# Fitting a nanobody to a Methylobacterium XRE family regulator

The starting design is a 126-residue nanobody with no reliably predicted position on its target, an XRE family transcriptional regulator from Methylobacterium. The target sequence may represent just one domain of that protein. All structures and binding effects described here are inferred by computation, not observed in experiments.

Target: MITLTRPVFTPQDLQEVLRVRIEEAGSARVAAAALSVSAAYMLDVRHGRRPASRRLLAALGLELAIVPVEPMEGARHVA

Starting design: QVQLVESGGGLVQAGGSLRLSCAASGRTFNITQIGWFRQAPGKEREIVGAIFWDISKTYYADSVRGRVTISRDYAQNTVYLQMNSLKPEDTAVYYCAALDVTGGSYGDYYEAYQYWGQGTQVTVSS

A model of the two together, with the target as the first chain:
């Protein structure tokens, strides 16, 4: 039997994903176009000023999850 | 399209180490995860572990936990599987596979992966 413990992304992890996407694309404009969002929105999410939509999360291969309320690291929220 | 090419397989003595490479090319900006899988003779293909494409978060099957490490070289779009303390039971064909955005978040099931390498044989002798 194979048992896996998959990692959970924190808001800070998501901000880092977007930072890497911008770095690899060379600009926020190019990275945002690849994800079909505006550069302003992407930068707002990147810097924690706005929450990520479910669409943006899906475009990054992520989804919201329900996790235990006990002390934990890397938890993600369900919208 | 994404193309994946594995390398680094071979014959190794029990207790030895190997590093496998998975070079990704093509439309790689849609990749969300790279998974390493293996298939031993007469067995089902099973996940060894996976790494998220954008950030170095990894997870591993219990059978290999503590003996393998997956990492990515962002400059070369290459993912590595470092295997240590190899056992004869690790003998298998090892595959890398890519999960793109259409595969969602179910990257621990091989049916979710859209792109596959041809595999590389690892043989561990006693």
């Amino acid at each position: 039997m194979i048992t896996l413990t998959r990692p959970v992304f924190t808001p800070q992890d998501l901000q880092e994903v977007l930072r890497v996407r911008i770095e690899e694309a060379g600009s926020a404009r190019v990275a945002a176009a690849a994800l079909s969002v505006s550069a302003a929105y992407m930068l707002d999410v990147r810097h924690g000023r706005r929450p990520a939509s479910r669409r943006l999360l899906a475009a990054l291969g992520l989804e919201l999850a329900i996790v235990p309320v006990e002390p934990m690291e890397g938890a993600r929220h369900v919208a | 399209q994404v193309q994946l090419v594995e390398s680094g397989g071979g014959l190794v003595q029990a207790g030895g180490s190997l590093r496998l490479s998975c070079a990704a090319s093509g439309r790689t900006f849609n990749i969300t995860q790279i998974g390493w899988f293996r298939q031993a003779p007469g067995k089902e293909r099973e996940i060894v572990g996976a790494i998220f494409w954008d950030i170095s978060k990894t997870y591993y099957a219990d059978s290999v936990r503590g003996r393998v490490t997956i990492s990515r070289d962002y400059a070369q779009n290459t993912v590595y599987l470092q295997m240590n303390s190899l056992k004869p039971e690790d003998t298998a064909v090892y595959y890398c596979a890519a999960l793109d955005v259409t595969g969602g978040s179910y990257g621990d099931y091989y049916e979710a992966y859209q792109y596959w390498g041809q595999g590389t044989q690892v043989t561990v002798s006693s």

Residues are numbered sequentially along each chain, without an antibody numbering scheme. Every change is made in the nanobody, and each design is built from and compared with the incumbent, the best design so far.

## 1. Phe29→Val + Ser105→Met

Phe29→Val in CDR1 and Ser105→Met in CDR3 are together predicted to be neutral. One shrinks a hydrophobic side chain and the other replaces a small polar group with a long nonpolar one. The nanobody still finds no dependable placement, and the starting design remains the incumbent.

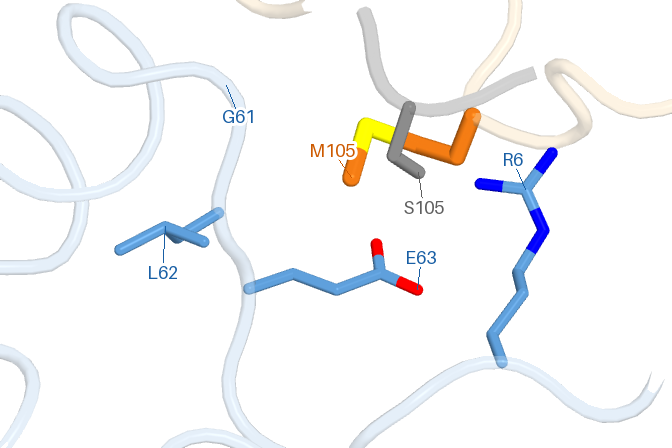
Ser105→Met with target Arg6, Gly61, Leu62 and Glu63; in the close-ups, the old side chain is gray, the new one orange and target residues blue. These views use one predicted model apiece and draw its polar contacts as dashes; the text counts only contacts that most of the models share.

## 2. Val101→Tyr

With Val101→Tyr in CDR3, the design ranks about level with the incumbent. Tyrosine offers a broad ring and a hydroxyl, but the complex remains too uncertain to assign either a partner. Valine stays.

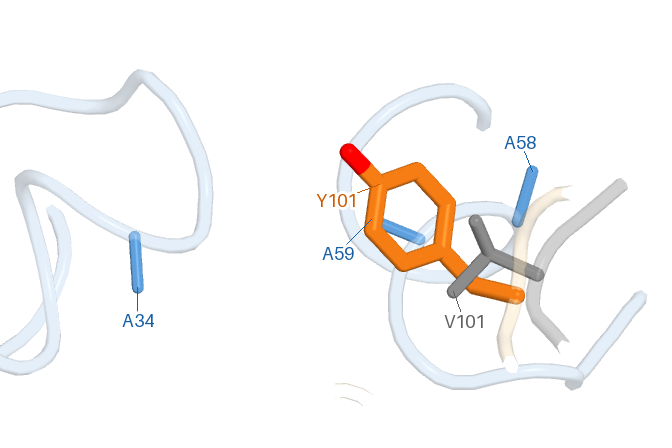
Val101→Tyr with target Ala34, Ala58 and Ala59.

## 3. Thr32→Gln + Val101→Met

Pairing Thr32→Gln in CDR1 with Val101→Met in CDR3 leaves predicted binding essentially unchanged. Both side chains gain reach and flexibility, yet no definite interface emerges, and neither is kept.

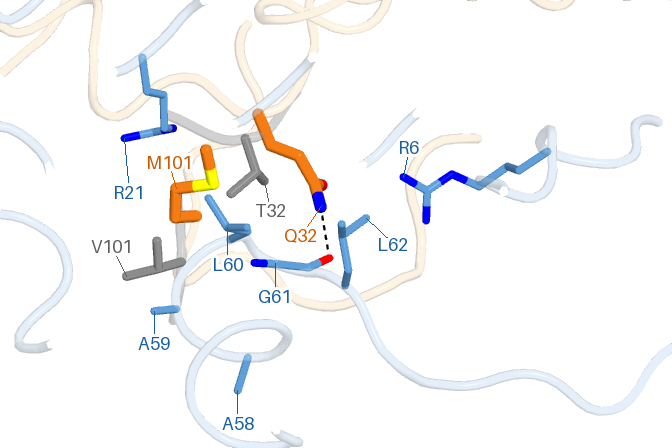
Thr32→Gln + Val101→Met with target Arg6, Arg21 and Ala58 through Leu62.

## 4. Lys57→Trp + Gly104→Tyr

Lys57→Trp in CDR2, combined with Gly104→Tyr in CDR3, ranks worse. The pair adds two bulky rings at the expense of a positive charge and a flexible glycine. Neither this design nor the incumbent docks convincingly, so contacts cannot explain the decline. Both changes are dropped.

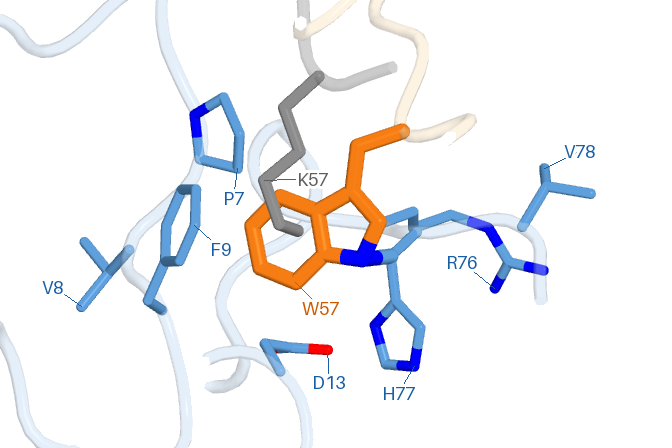
Lys57→Trp with target Pro7, Val8, Phe9, Asp13 and Arg76 through Val78.

## 5. Phe52→Tyr + Gly107→Gln

Phe52→Tyr in CDR2 and Gly107→Gln in CDR3 are predicted to be tolerated, without an advantage. The model now places Tyr52 against target Pro7, Phe9 and Leu62, nonpolar partners well suited to a ring, while Gln107 finds no consistent partner. These contacts are not enough to displace the incumbent.

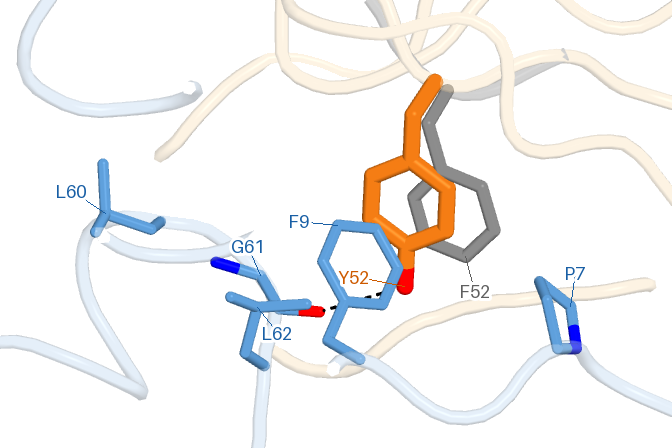
Phe52→Tyr with target Pro7, Phe9, Leu60, Gly61 and Leu62.

## 6. Phe52→Tyr + Asp54→Ala

Phe52→Tyr + Asp54→Ala, both in CDR2, is predicted to boost binding greatly and becomes the incumbent. The previously unplaced nanobody now has a defined interface. Tyr52 lies against target Phe9, Val17, Leu60 and Leu62 and hydrogen-bonds to the Leu60 backbone. Ala54 rests on Val17 and Val20 in a target helix.

Aspartate would be costly to bury against two valines, so removing its charge plausibly helps. The same tyrosine brought no gain alongside Gln107, but neither change is tested alone, and the credit belongs to the pair.

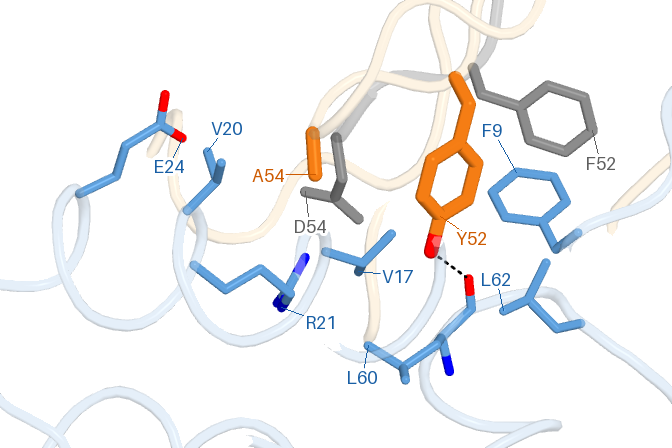
Phe52→Tyr + Asp54→Ala with target Phe9, Val17, Val20, Leu60 and Leu62.

## 7. Ala54→Ser + Asp108→Lys

The combination of Ala54→Ser in CDR2 and Asp108→Lys in CDR3 ranks about the same. Serine is small enough to keep alanine's contacts with target Val17 and Val20. Lys108 preserves the packing on target Leu4 but trades the salt bridge with Arg6 for a hydrogen bond to the Ile2 backbone.

Nanobody Tyr52 also gains target Pro7 while losing Val17 and its bond to Leu60. Gains and losses may cancel, and the incumbent stands.

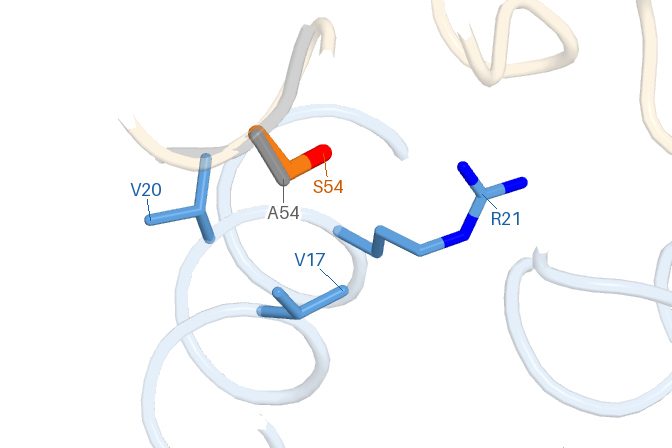
Ala54→Ser with target Val17, Val20 and Arg21.

## 8. Ile31→Gln

Ile31→Gln in CDR1 is predicted to be severely damaging. Ile31 hydrogen-bonds to target Arg21 through its backbone, which glutamine could also do, yet the design loses its defined placement altogether. The branched, nonpolar side chain may help shape the loop, although the contacts do not establish this. Isoleucine is retained.

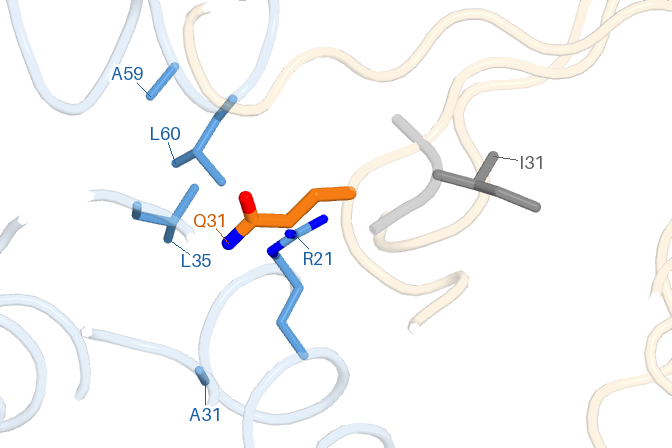
Ile31→Gln, laid onto the earlier design's pose, with target Arg21, Ala31, Leu35, Ala59 and Leu60.

## 9. Tyr59→Ile

Tyr59→Ile in CDR2 is predicted to be tolerated, with no gain to carry forward. Isoleucine covers the same target loop residues as tyrosine: Leu4, Arg6 and Pro7. An aliphatic side chain can apparently do the job without a ring or hydroxyl.

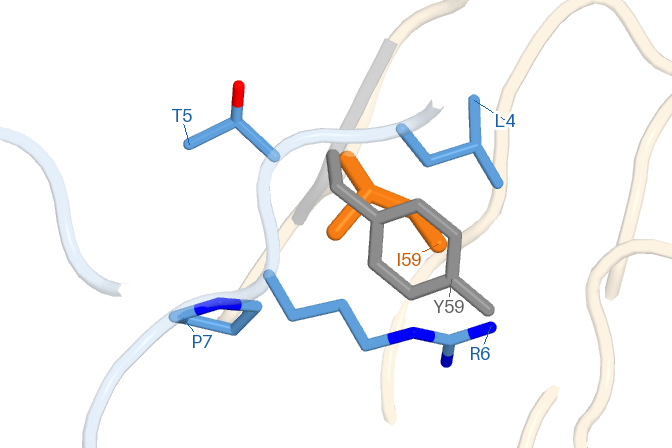
Tyr59→Ile with target Leu4, Thr5, Arg6 and Pro7.

## 10. Thr32→Ser + Lys57→Arg

Together, Thr32→Ser in CDR1 and Lys57→Arg in CDR2 are predicted to diminish binding. Ser32, like threonine, only grazes target Arg21, Ala59 and Leu60, and now Gly61 too. Arg57 keeps lysine's packing on target Pro7 and Phe9, its bond to the Val8 backbone and its salt bridge with Asp13, but no longer packs against Asp13.

Nanobody Tyr52 exchanges target Val17 for Pro7 and moves its backbone hydrogen bond from Leu60 to Gly61, while nanobody Val101 gains target Ala34. These mixed shifts identify no single cause, and the pair is set aside.

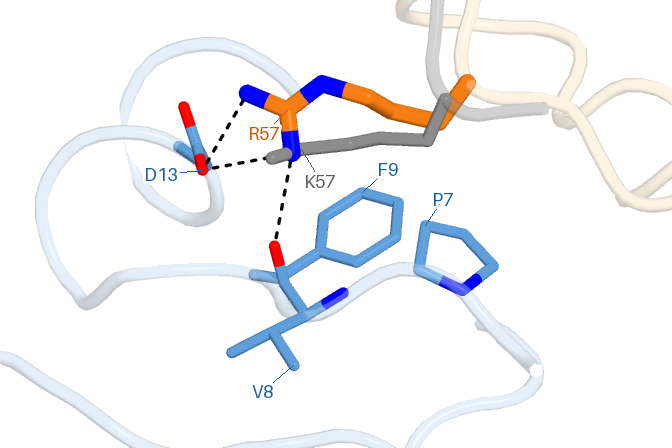
Lys57→Arg with target Pro7, Val8, Phe9 and Asp13.

## 11. Phe29→Tyr + Tyr52→Pro

A design carrying Phe29→Tyr in CDR1 and Tyr52→Pro in CDR2 ranks far worse. In the incumbent, Phe29 lies on target Glu24, Ala25 and Val30, with its backbone bonded to Arg21. The new design has no trustworthy placement. Proline cannot supply the ring packing or hydroxyl of Tyr52 and may distort CDR2, though the added hydroxyl at position 29 could contribute. Both are rejected.

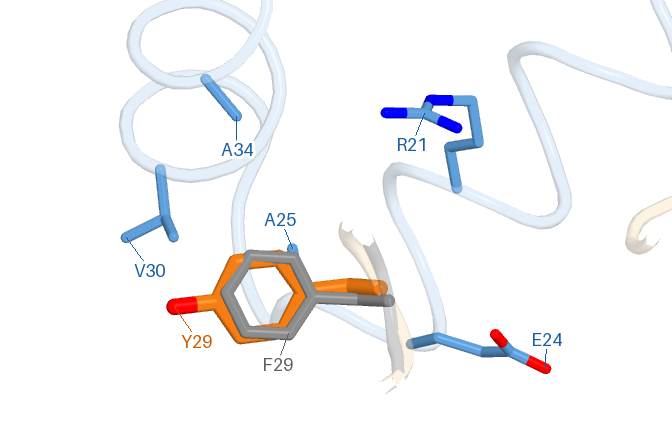
Phe29→Tyr with target Arg21, Glu24, Ala25, Val30 and Ala34.

## 12. Tyr59→Phe + Gly107→Glu

Tyr59→Phe in CDR2 with Gly107→Glu in CDR3 is predicted to be damaging. Phe59 keeps target Leu4 and Pro7 but loses Arg6. Glycine's faint contact with Arg6 also disappears, and glutamate forms no lasting salt bridge in return. Since Ile59 was tolerated, the missing hydroxyl alone is an unlikely explanation; reduced contact with Arg6 or the loss of glycine's flexibility may matter more. The incumbent stays.

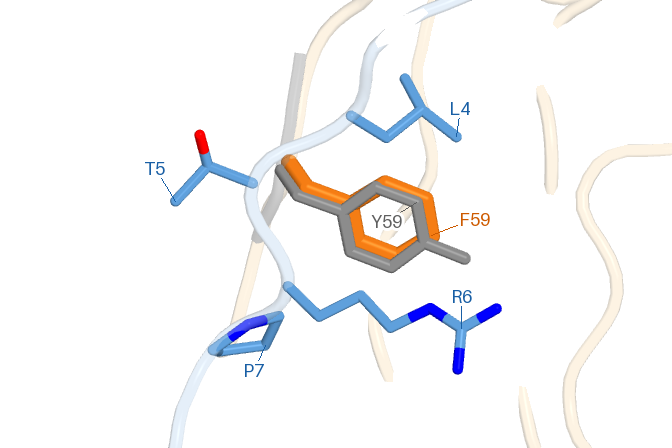
Tyr59→Phe with target Leu4, Thr5, Arg6 and Pro7.

## 13. Thr58→Val

The ranking hardly moves with Thr58→Val in CDR2. Both residues merely brush target Pro7, so exchanging a hydroxyl for a methyl group probably has little to act on. Threonine remains.

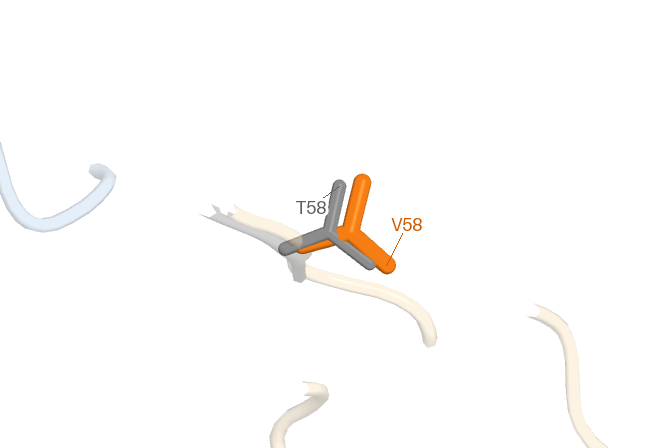
Thr58→Val, with no target residue close enough to be drawn.

## 14. Phe29→Asn + Thr32→Met

Phe29→Asn + Thr32→Met, both in CDR1, ranks worse. Asn29 preserves the backbone bond to target Arg21 but gives up the ring's packing on Glu24, Ala25 and Val30. Met32 packs against target Leu60, which threonine only skimmed. The lost aromatic surface plausibly outweighs that new contact, and neither change is adopted.

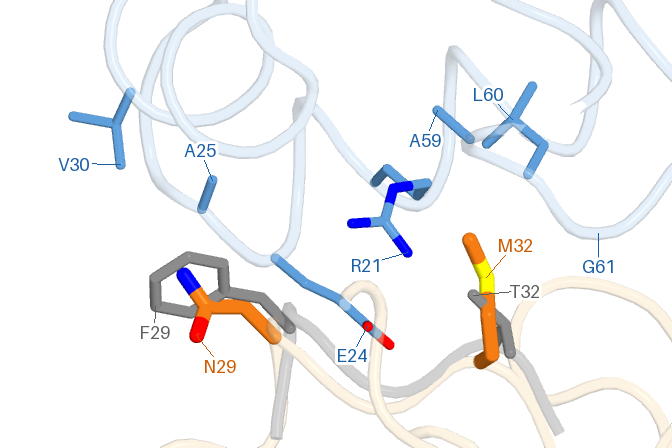
Phe29→Asn + Thr32→Met with target Arg21, Glu24, Ala25, Val30 and Leu60.

## 15. Thr32→Val

Thr32→Val in CDR1 is predicted to be advantageous and gives the new incumbent. Valine keeps threonine's branched shape but replaces its hydroxyl with a methyl group. Glancing contacts with target Arg21, Ala59 and Leu60 give way to firm packing on Leu60, suggesting that a nonpolar side chain suits this spot.

Nanobody Val101 gains target Ala34, and nanobody Tyr52 gains target Pro7 while losing Val17 and its bond to Leu60. The same shifts accompanied a worse ranking in design 10, so the packing of Val32 is the likelier explanation.

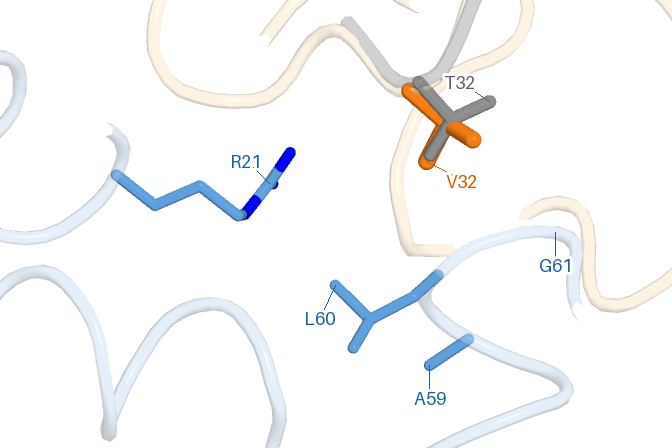
Thr32→Val with target Arg21, Ala59, Leu60 and Gly61.

## 16. Ile31→Val + Tyr52→Trp

Ile31→Val in CDR1 plus Tyr52→Trp in CDR2 is predicted to diminish binding sharply. Val31 keeps the backbone bond to target Arg21. Trp52 still packs on target Pro7, Phe9 and Leu62, but lacks the hydrogen bonds that the incumbent's tyrosine makes to Arg6 and the Gly61 backbone. Nanobody Tyr106 also loses its packing and hydrogen bond with target Glu63.

A larger ring seems a poor substitute for a well-placed hydroxyl, although the shorter side chain at position 31 may share the blame. Both changes are discarded.

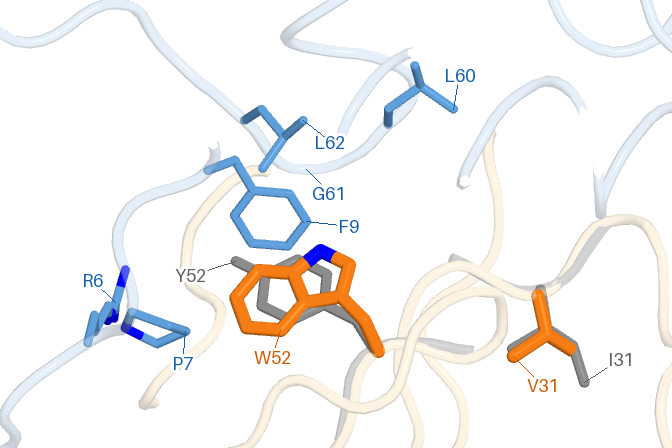
Ile31→Val + Tyr52→Trp with target Arg6, Pro7, Phe9, Gly61 and Leu62.

## 17. Tyr52→Asp

On its own, Tyr52→Asp in CDR2 ranks far worse. Tyrosine's ring packing and hydrogen bonds give way to a complex with no settled arrangement. Target Arg6 might seem to invite an acid, but aspartate is short and would probably put its charge among Pro7, Phe9 and Leu62. Tyrosine stays.

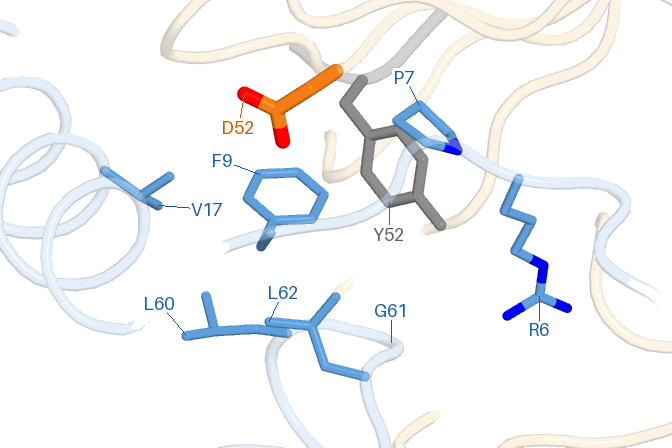
Tyr52→Asp with target Arg6, Pro7, Phe9, Val17 and Leu60 through Leu62.

## 18. Asn30→Asp + Val101→Pro

Asn30→Asp in CDR1 and Val101→Pro in CDR3 are jointly predicted to boost binding, and both are kept. Asp30, like asparagine, sits at the fringe of target Arg21 and Ala34, without a salt bridge. Pro101 retains valine's contact with target Leu35 and exchanges Ala34 for Ala59.

Nanobody Tyr52 again packs on target Val17 and Leu60 and bonds to the Leu60 backbone, releasing Pro7 and Leu62. Nanobody Tyr106 loses its hydrogen bond to target Glu63. Proline may stiffen CDR3 usefully, and aspartate may complement Arg21 at a distance, but their contributions cannot be separated.

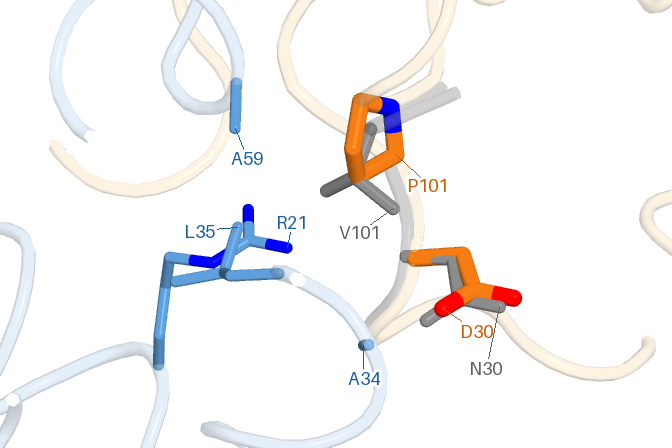
Asn30→Asp + Val101→Pro with target Arg21, Ala34, Leu35 and Ala59.

## What the target asks of a binder

The best design overall is design 18, carrying Asn30→Asp + Thr32→Val + Phe52→Tyr + Asp54→Ala + Val101→Pro. It ranks far better than the start, and its interface is predicted with confidence.

Final design: QVQLVESGGGLVQAGGSLRLSCAASGRTFDIVQIGWFRQAPGKEREIVGAIYWAISKTYYADSVRGRVTISRDYAQNTVYLQMNSLKPEDTAVYYCAALDPTGGSYGDYYEAYQYWGQGTQVTVSS

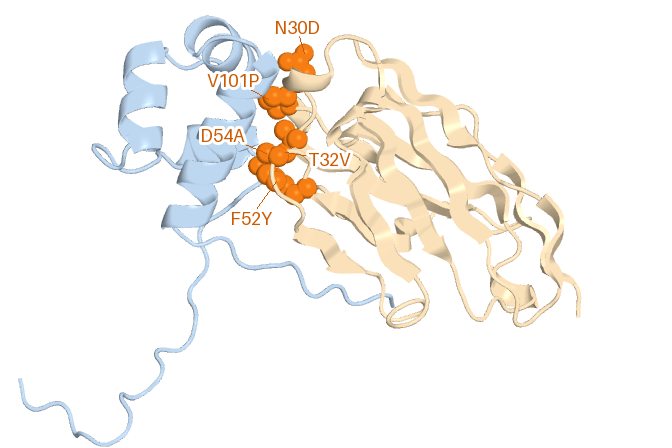
The whole final complex, with the target pale blue, the nanobody pale orange and side chains that differ from the start as orange spheres.

The predictions favor a largely nonpolar center built on CDR2. Nanobody position 52 is best served by tyrosine, which packs on target Phe9, Val17 and Leu60 while hydrogen-bonding to the backbone. Position 54 suits a small, uncharged residue against target Val17 and Val20, and nanobody Ile55 covers target Phe9, Asp13, Glu16 and Val17. Position 59 accepts tyrosine or isoleucine against target Leu4, Arg6 and Pro7.

In CDR1, the models favor Phe29 on target Glu24, Ala25 and Val30, Ile31 with its backbone bonded to target Arg21, and a compact nonpolar Val32 on target Leu60. In CDR3, Pro101, introduced together with Asp30, meets target Leu35 and Ala59.

Polar contacts surround this center. Nanobody Lys57 pairs with target Asp13, nanobody Trp53 and framework Arg72 engage target Glu24, and nanobody Ser105 bonds to target Arg6 and Glu63. Nanobody Asp108 also pairs with Arg6, though one design loses that bridge at no net predicted cost. Framework Ile47 and Asp62 add packing on target Leu4 and Thr3, respectively.

The predictions argue most directly against aspartate at position 52 and glutamine at 31. Evidence from paired changes also discourages proline or tryptophan at 52, a return to aspartate at 54, and removal of the ring at 29.